The target was a heme NO-binding domain-containing protein.

Target sequence: MIGEYKGEVKYKVITALLQAYQDILDYDGMKSILKEAEMLHLKNIRDEDPNQSLDFFSFKKIIAAQNCLLYGSSMLLFEIGKKFSFYLFPYGKNFEEIIQEINSAIMTDWKVEIVDNTQNEINIQVYNCIFCSEIGIPCDLFTGFLVHSLEKSLSSDYTVMHYGDILDSNDPNHNTFALRLKIEKKY

Starting minibinder sequence: RRRFFEYLWRNLRRLLRHFSRRSLRRLFRKFLRIFRNSGKSGYSNSDDVPEDLRFFSEVFRDVLRRR

Computed backbone of the complex, before any changes:
């Protein structure tokens, strides 16, 4: 059987993710994830061309290691997701630009789209999420990414909360979900 | 539920096993700061934070004791 190809993920995504791991879990924690994934050779991936790519299955080894070691640590995964957004897009892009760029950097059947944008609420649909555990639980990491990505596009007077991670019950892979982001004024 | 916590405990020890004592204490202080600030960070499950802190405290204590 010819092996299934499911796409690739640009190195800049992996570099930002590893830096997020290091920020939250320290250097030793980031290395522990890579060692668990049998991908320790990636610890210096930031020295490589950020537009090179890693195949989907190799990337999923990193995610499997993350989910194995941090499963049930929703707050930590959420905070890792926020740092992931900061490192991948460190400067002044609006939310729509961030969505477009993450969709282009993840070259799989991944898609994130803004479904509805009303007053102070943005509805997001995520298809074929590569960060999910695929066992029917919320994707805390990408939720943190989305919250921070929207927050940094707003003035400091606003904060973002998330609601209702609705998994698609007909999704056999448990990696497609809807998310609502509510923009609240701090005052 | 108890079996779920034993799985998490085992895996978190695996994450932490190569940390020095100093690095473990630094990481634990960082975790305390993160959990203390969770409501301000948009995290919707803030009611779980006290249980998460107790769980992590127990794991760190166990790992430090084994050193």
């Amino acid at each position: 059987m010819i092996g299934e190809y499911k796409g690739e993920v640009k190195y800049k995504v992996i570099t930002a993710l590893l830096q997020a791991y290091q920020d939250i879990l320290d250097y030793d924690g980031m290395k522990s994830i890579l060692k668990e994934a049998e991908m320790l050779h990636l610890k210096n991936i930031r020295d490589e061309d950020p537009n090179q790519s890693l195949d989907f299955f190799s990337f999923k080894k990193i995610i499997a290691a993350q989910n194995c070691l941090l499963y049930g640590s929703s707050m930590l995964l959420f905070e890792i997701g926020k740092k992931f957004s900061f490192y991948l897009f460190p400067y002044g892009k609006n939310f729509e630009e961030i969505i477009q760029e993450i969709n282009s950097a993840i070259m799989t059947d991944w898609k994130v789209e803004i479904v509805d944008n009303t007053q102070n609420e943005i509805n997001i649909q995520v298809y074929n999420c590569i960060f999910c555990s695929e066992i029917g639980i919320p994707c805390d990491l990408f939720t943190g990414f989305l919250v921070h990505s929207l927050e940094k596009s707003l003035s400091s007077d606003y904060t973002v909360m998330h609601y209702g991670d609705i998994l698609d019950s007909n999704d056999p892979n448990h990696n497609t979900f809807a998310l609502r982001l509510k923009i609240e004024k701090k005052y | 539920r108890r079996r779920f916590f034993e799985y998490l405990w085992r895996n978190l020890r695996r994450l932490l096993r190569h940390f020095s004592r100093r690095s473990l204490r630094r990481l634990f202080r960082k975790f305390l700061r993160i959990f203390r600030n969770s409501g301000k960070s948009g995290y919707s499950n803030s009611d779980d934070v006290p249980e998460d802190l107790r769980f992590f405290s127990e794991v760190f204590r166990d790992v430090l004791r084994r050193r």

All structures and binding outcomes described here came from computation, and none was measured.

## Round 1

After Phe19Trp/Phe31Leu/Ser44Leu, the binder was predicted to hold the target far more loosely than the incumbent, here the starting design. The binder's loop residue Phe19 had rested against target Asp28 and Gly29, its Phe31 in helix 2 against target Leu25 and Leu76, and its loop residue Ser44 had hydrogen-bonded to target His162. The mutations enlarged one ring, removed another and took away a hydroxyl. The variant had no reliable placement, so the damage could not be traced.

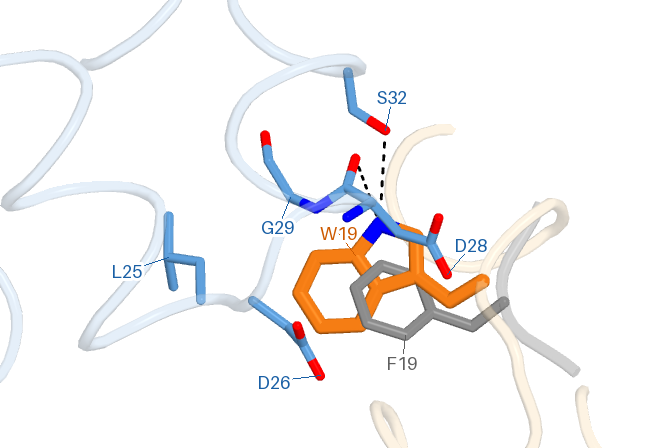
Phe19Trp near target Asp28 and Gly29, with the old side chain in gray, the new one in orange and target residues in blue. Only one of the repeated predictions is pictured each time, with dashes for its possible hydrogen bonds; the text follows the consensus of the predictions, so the two can differ.

## Round 2

For Arg14Tyr/Leu15Thr/Phe56Met, predicted binding was far weaker, with no dependable bound structure. In binder helix 1, Arg14 had formed a salt bridge with target Glu36 and, like Leu15, had touched target Leu69. Phe56 in helix 3 had met target Leu76. Tyrosine cannot supply the charge and threonine offers less nonpolar surface than leucine, so either could have contributed.

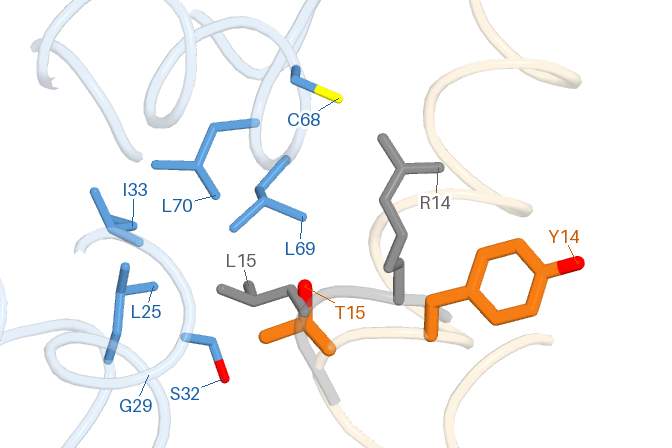
Arg14Tyr and Leu15Thr near target Ser32, Ile33 and Leu69.

## Round 3

Computed against the incumbent, Leu15His/Ser41Met/Gly42Tyr was strongly negative for binding, and its position on the target was unresolved. Histidine put a polar ring where binder Leu15 had met target Leu69. In the loop after helix 2, methionine removed the hydroxyl that had linked Ser41 to target Glu79, while tyrosine added bulk at Gly42, close to the target strand carrying Val160 and His162. Each was a plausible liability.

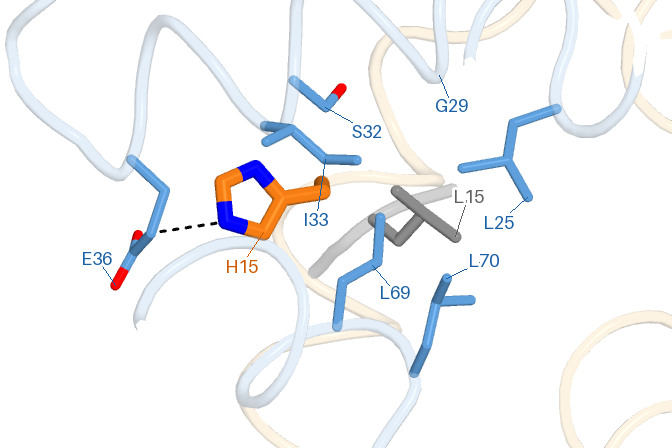
Leu15His near target Leu25, Ser32 and Leu69.

## Round 4

Binding was evaluated for Phe19Ser, which hurt it in the prediction. The phenyl ring had covered target Asp28 and Gly29, whereas serine only grazed Asp28. New contacts from binder Leu15, Leu27 and Phe31 to target Leu25, Asp26 and Ile24, respectively, did not compensate. Glycine leaves the backbone exposed, and a flat ring probably covered that surface better than a small side chain could.

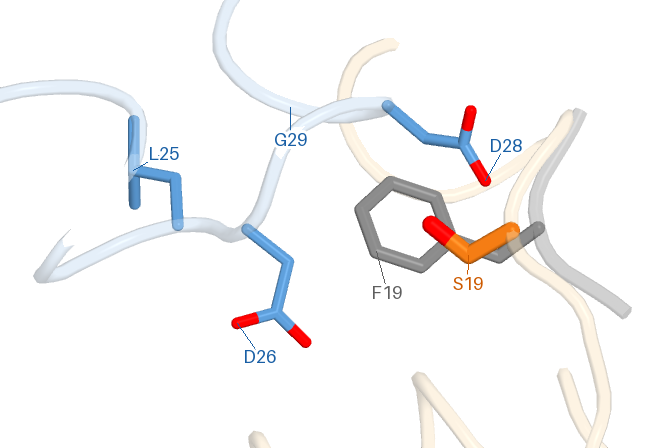
Phe19Ser near target Asp28 and Gly29.

## Round 5

Arg26Tyr/Lys30Tyr/Ser41Tyr greatly weakened predicted affinity. Arg26 and Lys30 in binder helix 2 had both formed salt bridges with target Asp26, and Lys30 had also hydrogen-bonded to the backbone of target Asp23. Losing positive charge beside this acidic patch was a plausible cause. However, Ser41 and its bond to target Glu79 were also affected, and no trustworthy complex emerged to distinguish the effects.

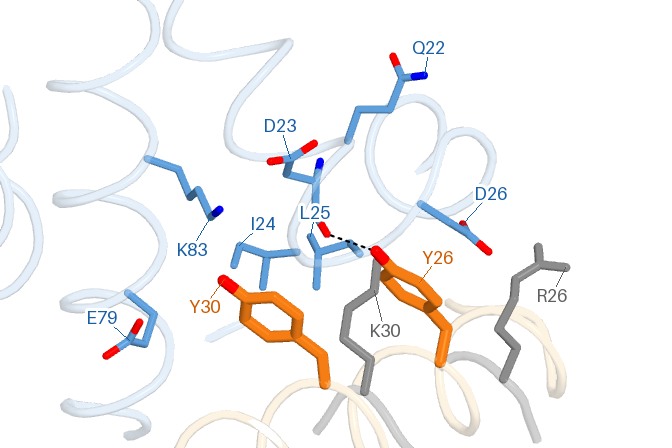
Arg26Tyr and Lys30Tyr near target Asp23, Ile24 and Asp26.

## Round 6

After Leu8Gln, the binder was expected to grip the target more tightly than the incumbent. Leu8 in helix 1 had simply leaned on target Gly72. Glutamine kept that contact, reached target Tyr71, and hydrogen-bonded to the backbone of both residues and to target Ser73. An amide apparently suited this loop because it could satisfy polar groups that leucine could only cover. This variant became the incumbent.

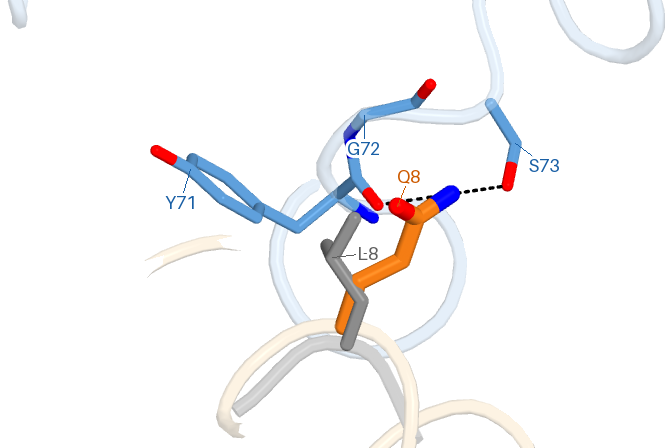
Leu8Gln beside target Tyr71, Gly72 and Ser73.

## Round 7

With Asn11Ile, modelled binding was far looser. Asn11 in binder helix 1 had sat against target Cys68 and Leu69 and hydrogen-bonded to the Cys68 backbone. Isoleucine could not form that bond and hardly reached either residue. One turn away, binder Gln8 also lost its bonds to target Gly72 and Ser73, suggesting that Asn11 helped seat the helix. A new bond from binder Ser44 to the backbone of target His162 did not offset this.

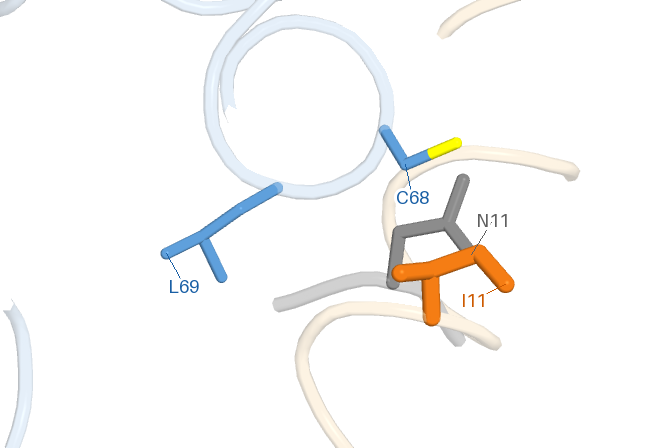
Asn11Ile beside target Cys68 and Leu69.

## Round 8

The computed outcome for Tyr7Arg/Phe19Tyr/Tyr43Arg was positive for binding. Arg7 in binder helix 1 lay against target Tyr71, as tyrosine had. Tyr19 preserved the ring contact with target Asp28 and Gly29 and added hydrogen bonds to the backbone of target Leu25 and Gly29. Loop residue Arg43 kept target Phe78 but gave up Ser74 and Met75. The new hydroxyl at 19 was the most visible gain, although its effect was not isolated. All three mutations entered the incumbent, joining Gln8.

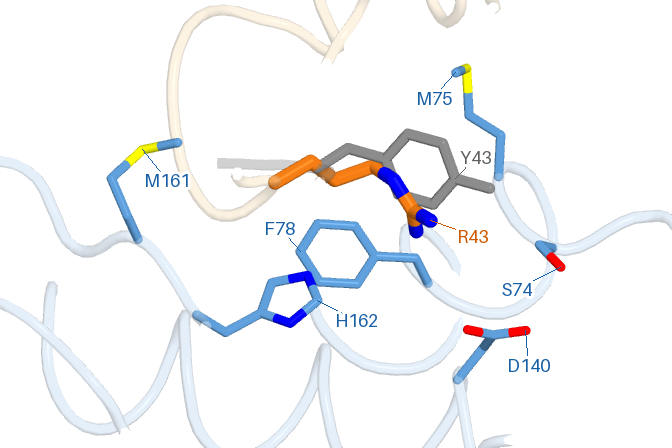
Tyr43Arg near target Ser74, Met75 and Phe78.

## Round 9

Asn45Ser neither helped nor hurt predicted binding appreciably. Neither side chain at this binder loop position made lasting contact with the target, which probably explained why exchanging small polar residues mattered so little. The incumbent kept Asn45.

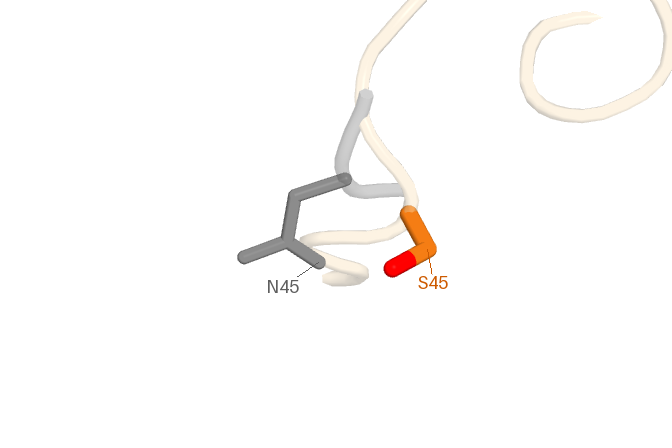
Asn45Ser, with no target residue close enough to be drawn.

## Round 10

Arg7Leu/Ile34His/Gly42Trp lowered expected affinity. Leu7 still met target Tyr71. His34 in helix 2 gained a hydrogen bond to target Glu79 but lost isoleucine's contact with target Ile24. In the incumbent, the Gly42 backbone had hydrogen-bonded to target Val160 and His162; tryptophan lost those bonds and lay against target Ser74, Met75 and Phe78 instead.

Binder Ser38 and Arg43 also lost their contacts, while Phe31, Phe35 and Asp52 gained others. The added nonpolar contact may have been a poor trade for backbone pairing, though Trp42 was not tested alone.

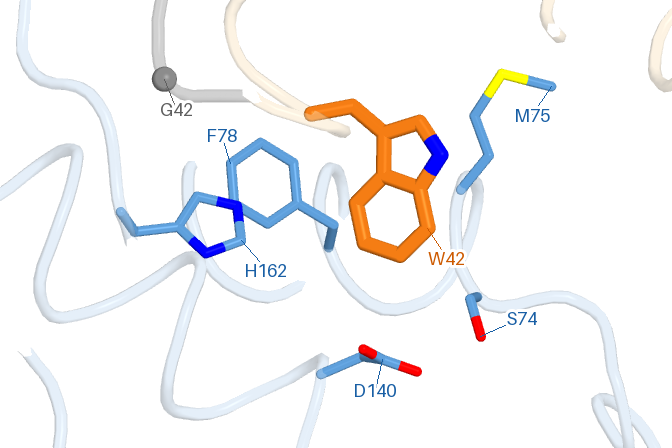
Gly42Trp near target Ser74, Met75, Phe78 and His162, with the old binder laid onto the new pose.

## Round 11

After Tyr19Phe/Phe35Met/Ser38Glu, the modelled hold on the target was much looser than the incumbent's. Phe19 still covered target Asp28 and Gly29 but lacked the hydroxyl's backbone bonds. In helix 2, Met35 retained target Met75 and lost Leu76, while Glu38 kept serine's contact with Met75 but brought a charge to that nonpolar residue. Binder Arg14 also fitted less closely against target Glu36. The result was consistent with a useful Tyr19 hydroxyl, but the helix 2 mutations could also have explained it.

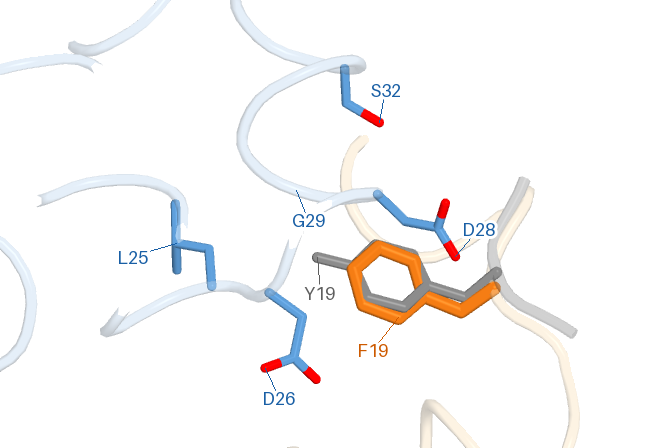
Tyr19Phe near target Leu25, Asp28 and Gly29.

## Round 12

For Arg14Gln/His18Lys/Ile34Gln, binding was predicted to be far weaker, and no credible bound arrangement was found. Gln14 could not replace the salt bridge to target Glu36. Lys18 put a positive charge where the loop histidine had brushed target Lys35, and Gln34 put a polar group where isoleucine had met target Ile24 and Glu79. Lost attraction, new repulsion and poorer packing were all possible.

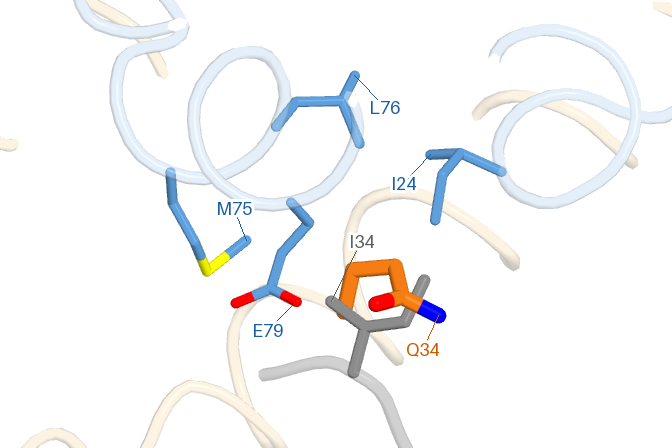
Ile34Gln near target Ile24 and Glu79.

## Round 13

Compared with the incumbent, Phe4Leu/Lys40Leu/Arg43Ala was roughly flat for computed binding. Leu4 in helix 1 lost phenylalanine's contacts with target Tyr71 and Gly72, and Leu40 lost a glancing contact with target Thr159. Ala43 left target Phe78 and only skimmed Met161 and His162. These contacts seemed dispensable, although a new hydrogen bond from binder Ser38 to target Glu79 may have masked a cost. The mutations were not carried forward.

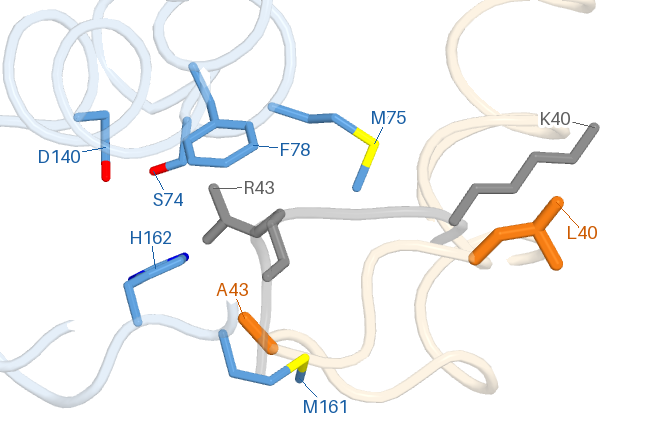
Lys40Leu and Arg43Ala, with target Phe78, Met161 and His162 among the residues drawn.

## Round 14

When Phe4Ile/Phe31Asp/Phe56Met was evaluated, predicted binding suffered heavily. Ile4 made no lasting contact, and binder Gln8 no longer rested against target Tyr71. Met56 preserved the contact with target Leu76. Asp31, however, only grazed target Ile24 and Leu76, where phenylalanine had fitted against Leu25 and Leu76. Since losing the Phe4 contacts had been tolerated in round 13, a short, charged side chain in this hydrophobic patch was the likeliest cause.

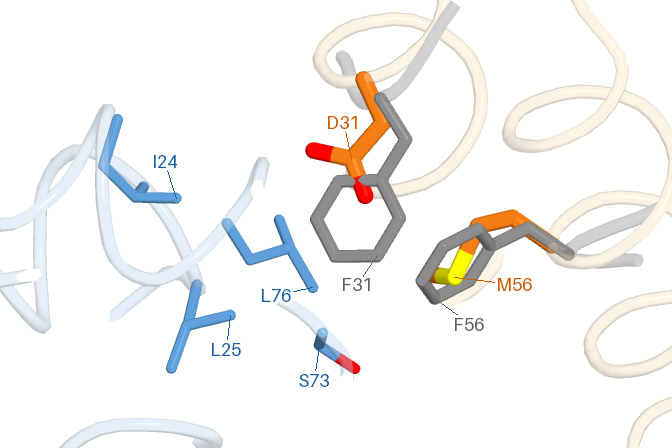
Phe31Asp and Phe56Met near target Ile24, Leu25 and Leu76.

## Round 15

Tyr19Trp/Ile34Leu/Lys40Asn sharply reduced modelled affinity and left the binder's placement uncertain. Tryptophan replaced the hydroxyl that had bonded to the backbone of target Leu25 and Gly29 with a larger ring system. Leu34 altered the branching beside target Ile24 and Glu79, while Lys40 had been marginal to the interface. Trp19 had also featured in round 1, hinting at a size limit, but both times it came with other mutations.

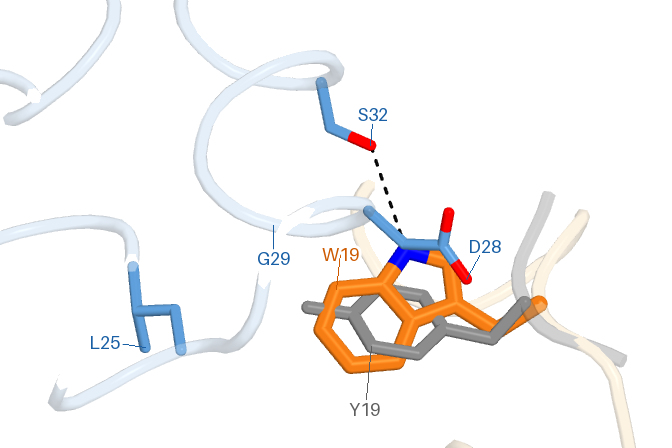
Tyr19Trp near target Leu25, Asp28 and Gly29.

## Round 16

After Phe4Lys/Leu15Pro/Tyr19Thr, the binder was predicted to hold far more loosely, with no well-defined complex. Lys4 replaced the ring beside target Tyr71. Leu15 had contacted target Leu25 and Leu69 and hydrogen-bonded through its backbone to target Ser32; proline offered less reach and could have distorted helix 1. Thr19, like serine earlier, lacked a ring to cover target Gly29. Their separate costs remained unknown.

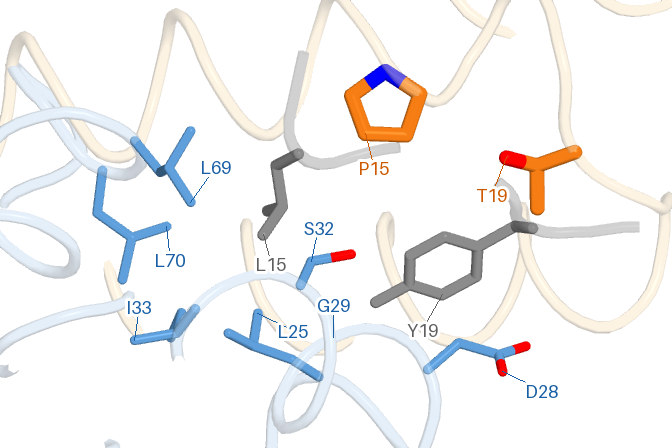
Leu15Pro and Tyr19Thr near target Leu25, Gly29, Ser32 and Leu69, with the variant laid onto the earlier design's pose.

## Round 17

With Tyr19Glu, expected binding was far weaker. Glutamate kept a hydrogen bond to the backbone of target Gly29, but lost the ring contacts and the bond to target Leu25. It also placed a negative charge close to target Asp26 and Asp28. Binder Arg14 loosened against target Glu36, and Arg43 left target Phe78. Repulsion probably compounded the loss of the ring.

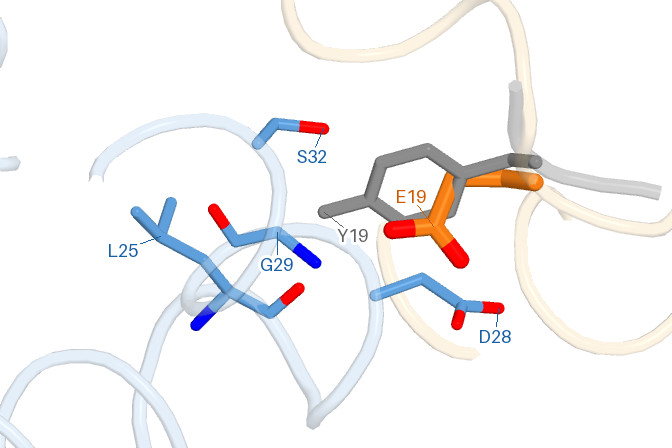
Tyr19Glu near target Leu25, Asp28 and Gly29.

## The final design

The best design overall was the round 8 incumbent, carrying Tyr7Arg/Leu8Gln/Phe19Tyr/Tyr43Arg. It was predicted to bind far better than the starting design, with a confidently modelled interface.

Final sequence: RRRFFERQWRNLRRLLRHYSRRSLRRLFRKFLRIFRNSGKSGRSNSDDVPEDLRFFSEVFRDVLRRR

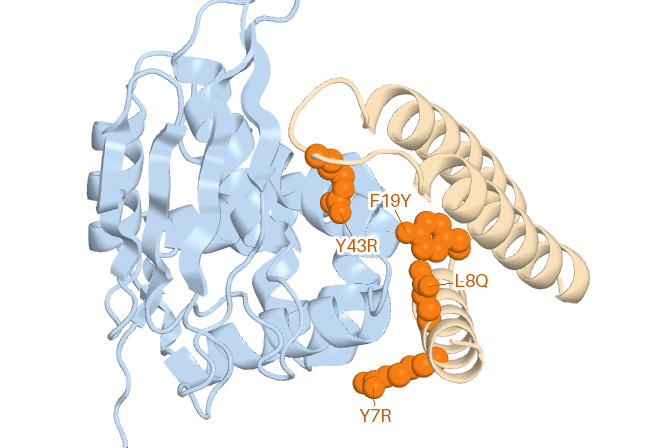
The whole final complex, with the target in pale blue, the binder in pale orange and side chains that differ from the start as orange spheres.

## What the predictions favored

The clearest evidence came from single mutations at binder positions 8, 11 and 19. The predictions favored amides in helix 1: Gln8 against the target's Tyr71–Ser73 loop and Asn11 against the backbone of target Cys68. Leucine and isoleucine, respectively, fared worse there. Position 19 favored an aromatic ring over target Asp28 and Gly29, probably tyrosine for its added backbone bonds. Serine and glutamate were both unfavorable.

The remaining preferences were inferred from combined mutations and modelled contacts. They pointed to hydrophobic side chains at binder Leu15, Phe31, Ile34 and Phe35, covering target Ile24, Leu25, Leu69, Met75 and Leu76. They also supported positive charges at binder Arg14, facing target Glu36, and at Arg26 and Lys30, facing target Asp26. Glycine at binder position 42 appeared to suit pairing with the target strand at Val160 and His162. Positions 4, 40, 43 and 45 looked more tolerant.

Overall, the predictions argued against negative charge near target Asp26 and Asp28, polar or charged residues in the hydrophobic patch, proline in helix 1, and nonpolar bulk added at the expense of hydrogen bonds to the target's backbone.